Minibinder design against ribose-5-phosphate isomerase B

The target was ribose-5-phosphate isomerase B: MKIAIAADHAGFELKEQLKQAFPDIDWLDLGTHSNASVDYPQFGFAMGQAITEGQAAQGILICGSGIGISIAANRYPAVRAALCANATMARLSRQHNDANVLALGSRIIGLDLARDCVSAFLDTPFEGGRHQRRADMLDTRRG

The starting binder had 65 residues: MNLTPAEIYKAMKAMSPEDRKKALRKARKGSEETTKAWKAGKVSKAEYKEMMQKGGFAARVLPNL

All structures and binding effects described here were predicted by computation, and none was measured.

The first step made three replacements in the binder: R28L, Y48N and R60L. R28, in helix 2, had formed a salt bridge with target D136. In helix 3, Y48 had rested on target P125 and F126 and hydrogen-bonded to the F126 backbone, while R60 had paired with target D98 and bonded to the backbone of target A78. The variant ranked far lower and could not be placed reliably on the target. Losing several polar anchors at once was a plausible cause, though their shares could not be separated. The starting binder remained the template, meaning the best design so far, on which each step was built.

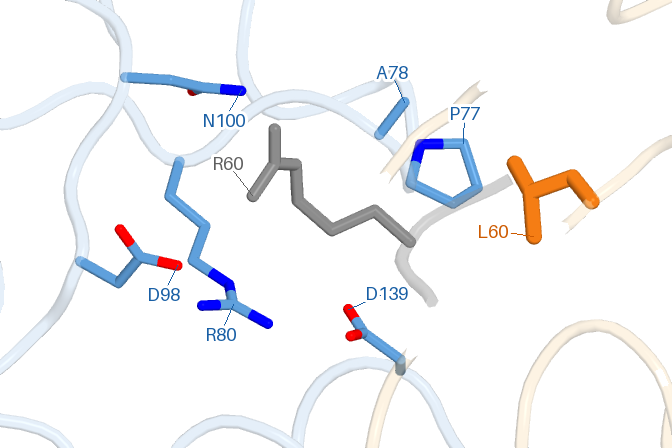
R60L overlaid on the earlier pose, with the old side chain in gray, the new one in orange and target residues, including A78, R80 and D98, in blue. The close-ups each come from a single predicted structure, whose polar contacts are dashed; the text follows the consensus of the predictions, so the two can differ.

Next came K39M, at a helix 2 lysine that had only grazed target E127 and G129. The replacement was computed to be strongly unfavorable and was dropped. No dependable binding mode emerged. The lysine may have offered longer-range attraction to target E127, but its sparse contacts did not explain so large an effect.

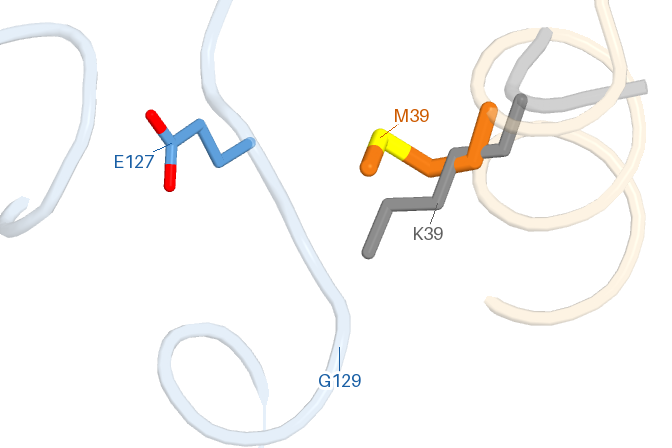
K39M overlaid on the earlier pose, beside target E127 and G129.

The third step combined Y9L, Q53Y and A59K. Binder Y9, in helix 1, had lain against target T52 and E53. In helix 3, Q53 had brushed target A57 and Q58, and A59 had brushed target D139. The combination ranked lower and was set aside. Its placement was uncertain, and no single replacement could be blamed.

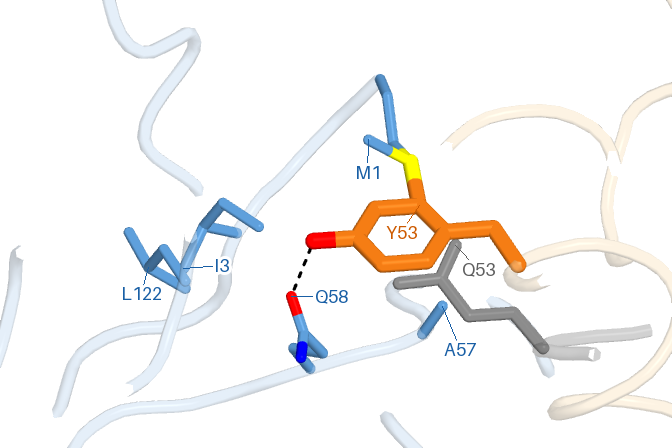
Q53Y near target M1, A57 and Q58.

F57Y added a hydroxyl to a helix 3 ring that had sat against target T52, E53 and G54. The modelled interface improved, and this variant became the template. The tyrosine stayed against target T52 and G54 and gained a hydrogen bond to the T52 backbone. It probably suited the end of this target helix by keeping an aromatic face while satisfying a backbone polar group.

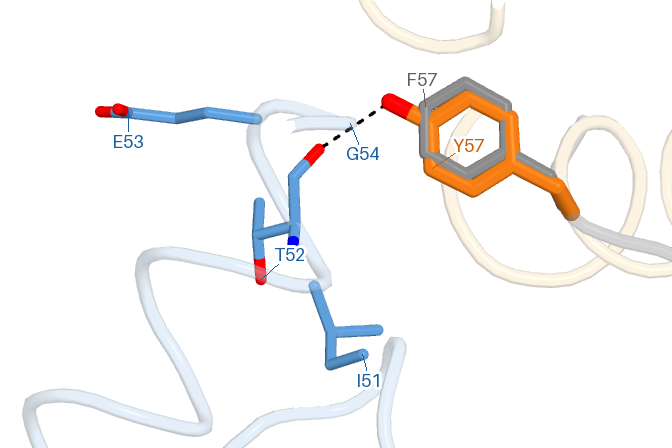
F57Y beside target I51, T52, E53 and G54.

In the binder's C-terminal loop, N64H replaced an asparagine that had leaned on target P77. This was predicted to destabilize the complex and was not adopted. The histidine kept that contact and hydrogen-bonded to target D139, but binder Y48 and M52 lost their packing against target F126, and binder K45 lost its bond to the target D123 backbone. Those distant losses may have outweighed the gains.

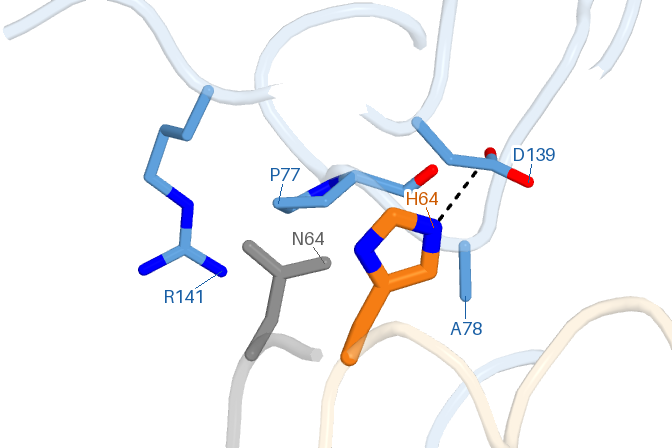
N64H with target P77, D139 and R141.

The sixth step tried R28K. The binder's arginine had made a salt bridge with target D136 and a backbone hydrogen bond with target Q132. The replacement was expected to hurt, so the template stood. Lysine still touched target D136 but made neither polar interaction, suggesting that in this template the shorter side chain supplied the charge without the geometry.

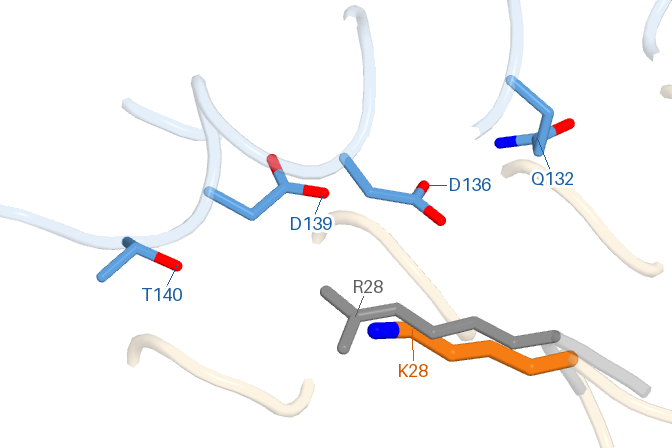
R28K with target Q132 and D136.

P5F, K49M and Y57H were then made together. Binder P5 had touched target G54, binder K49 had bonded to the backbone of target L122 and D123, and binder Y57 had bonded to that of target T52. The modelled interface deteriorated, and the set was discarded. The binder shifted, bringing its F5 onto target T52, P77 and A78 and its M49 onto target M1, A57 and Q58. Binder H57 was left with little contact, and Y9 came away from target T52 and E53. The rearrangement was a likely cause, but could not be assigned to one replacement.

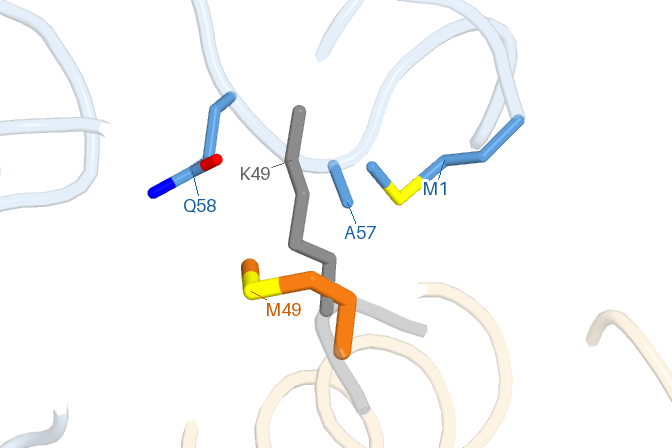
K49M near target M1, A57 and Q58, with the old binder overlaid on the new pose.

The eighth step was R60W. Besides pairing with target D98 and bonding to the target A78 backbone, this arginine had lain against target D139 and the similarly charged R80. Tryptophan ranked far lower and was not kept. The model found no convincing arrangement for it. Any relief of repulsion from target R80 was apparently small beside the cost of trading a salt bridge for a rigid, neutral ring.

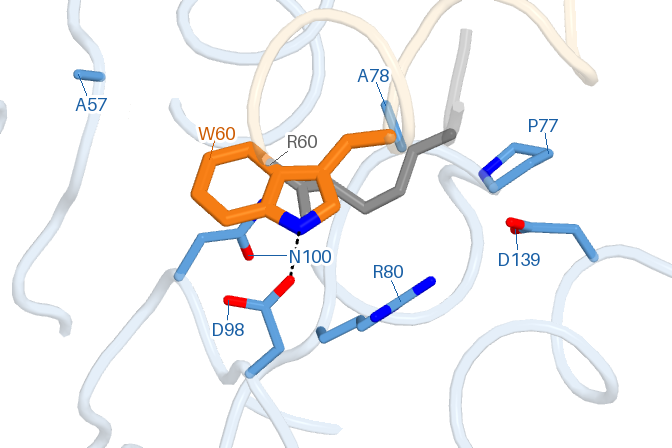
R60W among target A78, R80, D98 and D139.

Y57H was next tested alone, at the tyrosine that had covered target T52 and G54 and bonded to the T52 backbone. It was predicted to destabilize the complex severely, and tyrosine stayed. The binder no longer had a well-defined position. Since phenylalanine had been tolerated here, the site probably needed a larger, more hydrophobic ring than histidine offered.

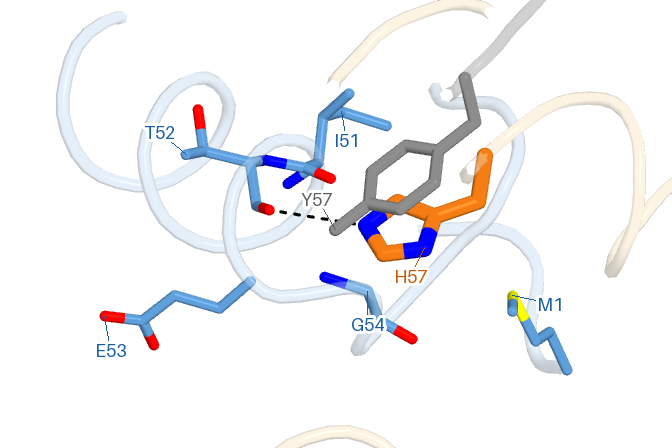
Y57H beside target T52, E53 and G54.

R28W put an aromatic side chain in place of the binder arginine that had engaged target Q132 and D136. The computed effect was strongly unfavorable, leaving the template unchanged. There was no trustworthy pose to inspect, but a bulky, uncharged indole was presumably a poor partner for the target's aspartate.

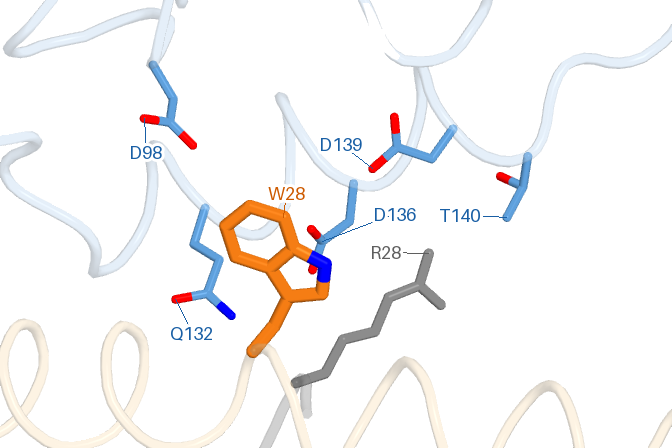
R28W overlaid on the earlier pose, near target Q132, D136 and T140.

The eleventh step, G56R, placed a long side chain on helix 3 where glycine had scarcely reached target D98. The modelled interface improved greatly, and the variant became the template, now carrying F57Y and G56R. The arginine formed salt bridges with target D98 and D136 and lay along target F126 and Q132. Binder R28 also gained a hydrogen bond to target T140, and binder Q53 settled against target A57. R56 probably filled unused space and complemented the acidic patch well enough to offset its closeness to target R80. Replacing glycine may also have steadied the helix.

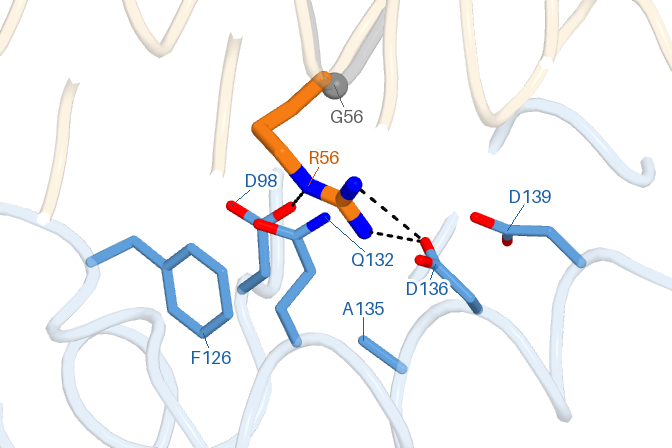
G56R among target D98, F126, Q132 and D136.

P63N altered a binder loop proline that had made only glancing contact with target D139. It ranked lower and was left behind. The asparagine bonded to the target D139 backbone, and other polar contacts appeared, but binder K45 and K49 lost their bonds to target D123, as did binder R28 to target T140. The exchange seemed a poor one, and freeing the loop from proline's constraint may have added to the cost.

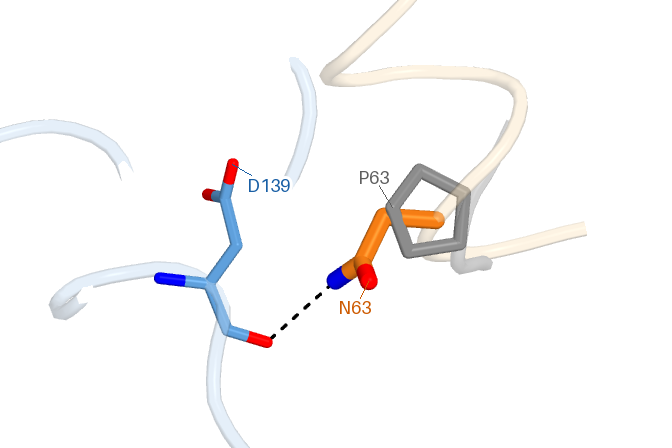
P63N beside target D139.

R56A then shortened the binder side chain that had bridged target D98 and D136. This was expected to hurt badly, so arginine was retained. Alanine hardly reached target D98, and binder R28 and K49 lost hydrogen bonds as well. Because alanine favors helices, the result suggested that the benefit of R56 came mainly from its reach and charge.

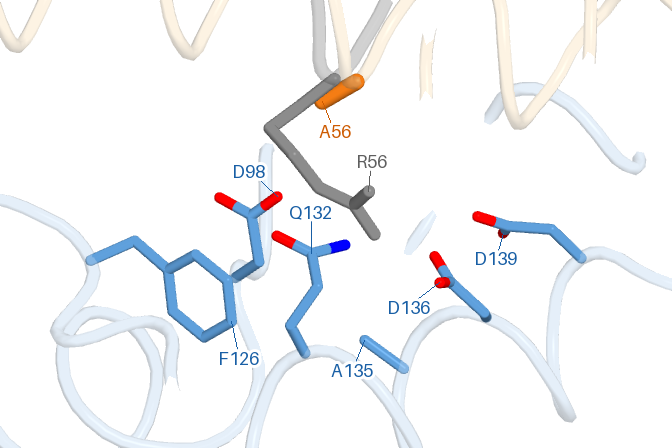
R56A with target D98, F126, Q132 and D136.

In helix 1, A6F enlarged a residue that had lightly touched target E53 and G54. The modelled interface deteriorated sharply, and alanine stayed. The phenylalanine lay against target E53, while binder R28 lost its bond to target T140 and binder R56 left target Q132. A large hydrophobic ring against a glutamate may have disturbed the binder's seating, although these modest changes did not fully explain the drop.

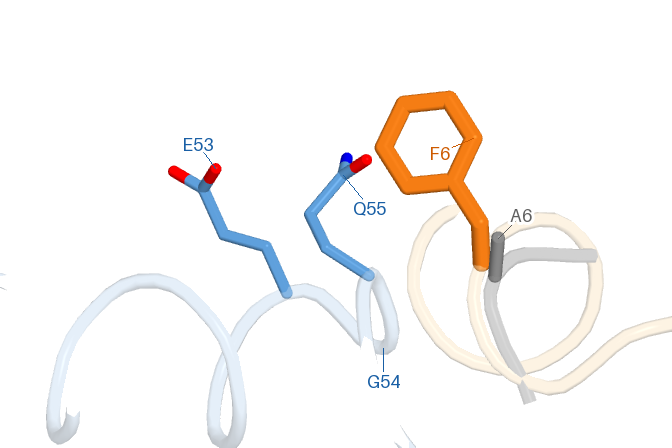
A6F beside target E53, G54 and Q55.

The fifteenth step combined K49M, Q53M and N64H. Binder K49 had bonded to the backbone of target L122 and D123 and touched target P125, while binder Q53 and N64 had rested on target A57 and P77, respectively. Together the replacements were predicted to stabilize the complex, and all three entered the template. M49 lay against target D123 and P125, M53 reached target M1 as well as A57, and H64 contacted target P77 and R141 while bonding to the target D139 backbone. Binder A6 also gained a backbone-to-backbone hydrogen bond with target G54. Broader nonpolar packing plausibly contributed, but no replacement could take the credit, and N64H alone had ranked lower in an earlier template.

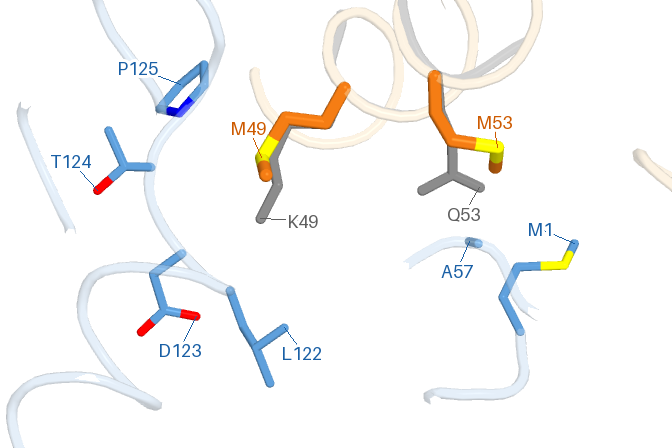
K49M and Q53M with target M1, A57, D123 and P125.

R28K was tried again on this template, where the arginine still engaged target Q132 and D136. The ranking was essentially unchanged, and arginine was kept. Lysine again lacked the salt bridge, but this time the backbone hydrogen bond with target Q132 survived. With binder R56 also pairing with target D136, the bridge from position 28 may have mattered less.

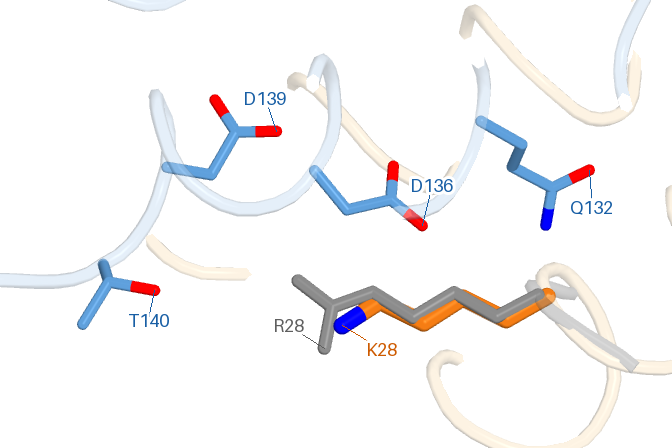
R28K near target Q132, D136, D139 and T140.

A37K added a charge to helix 2 at a position with no persistent target contact. It was computed to be about neutral and was not carried forward. The lysine found no lasting partner either, which probably accounted for the lack of effect.

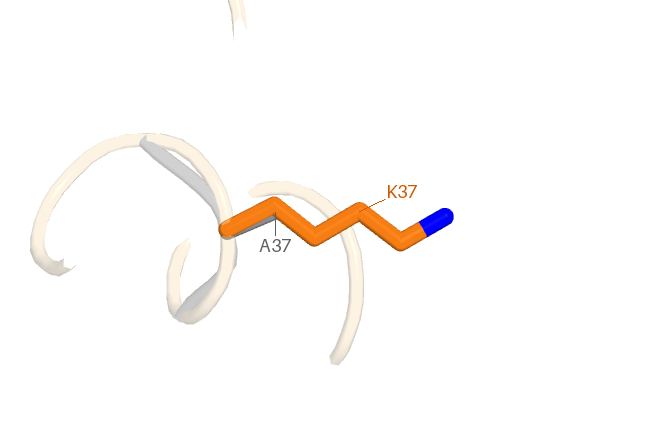
A37K, with no target residue near enough to be drawn.

The next step joined T35W, M53E and R60G. Binder T35 had touched target G128, binder M53 had covered target M1 and A57, and binder R60 had held target A78, D98, N100 and D139. The variant ranked far lower and was discarded. W35 gained a bond to the target E127 backbone, but E53 lost target M1, G60 kept only faint contacts, and binder R56 slipped off target F126 and Q132. Removing R60 was a likely contributor, consistent with R60W, though it was not isolated here.

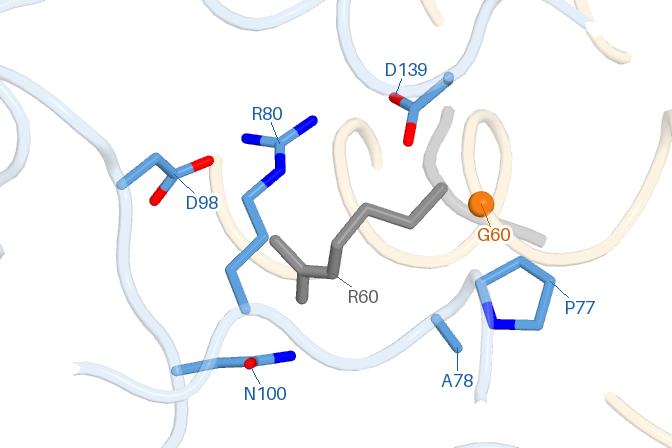
R60G with target A78, D98, N100 and D139.

Y48R replaced the helix 3 tyrosine that had rested on target P125 and bonded to the target F126 backbone. It was predicted to destabilize the complex greatly, and the template was retained. The variant could not be positioned with confidence. A flexible, charged side chain probably could not reproduce the fit of an aromatic ring against proline.

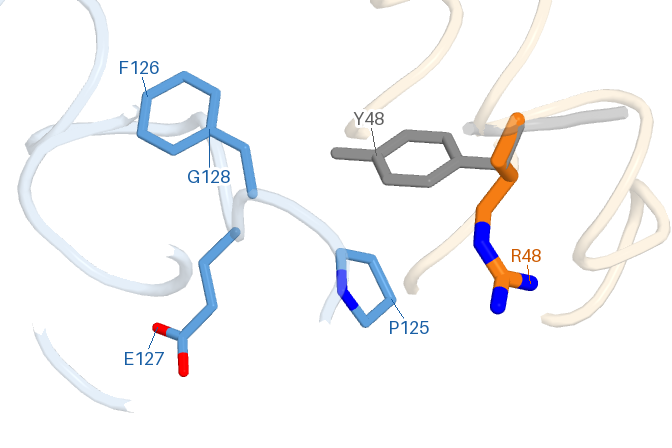
Y48R overlaid on the earlier pose, beside target P125, F126, E127 and G128.

The best design came from the fifteenth step and carried K49M, Q53M, G56R, F57Y and N64H. It ranked far higher than the starting binder, and its interface was predicted with confidence.

Its sequence was: MNLTPAEIYKAMKAMSPEDRKKALRKARKGSEETTKAWKAGKVSKAEYMEMMMKGRYAARVLPHL

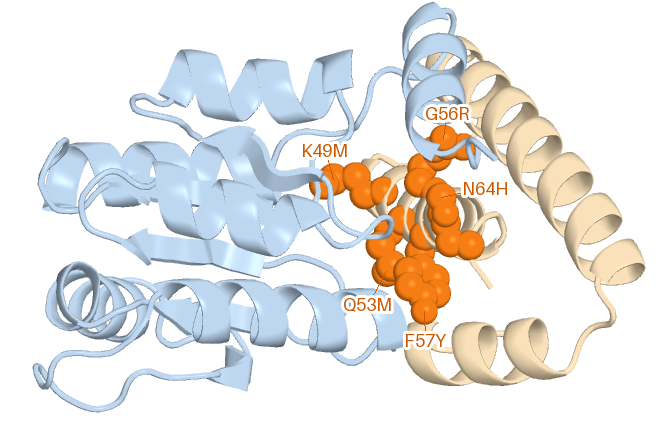
The whole final complex, with the target in pale blue, the binder in pale orange and the side chains that differ from the start as orange spheres.

Against this target, the predictions favored an interface carried mainly by binder helix 3. They called for arginine at binder position 56, reaching target D98 and D136, and at 60, engaging target D98 and the A78 backbone. They preferred tyrosines at binder positions 48 and 57, each combining ring packing with a hydrogen bond to the target backbone, at F126 and T52 respectively. Binder position 28 suited a positive side chain facing target D136, with arginine the safer choice across templates. Methionines at binder positions 49 and 53 and histidine at 64 were favored as a set.

The predictions disfavored shortening binder R56, giving up either of those tyrosines for the polar side chains tried, placing bulky aromatic rings at binder positions 6, 28 or 60, and making the peripheral replacements K39M or P63N. A new hydrogen bond at the edge of the interface was not expected to help by itself when established contacts elsewhere were lost in exchange.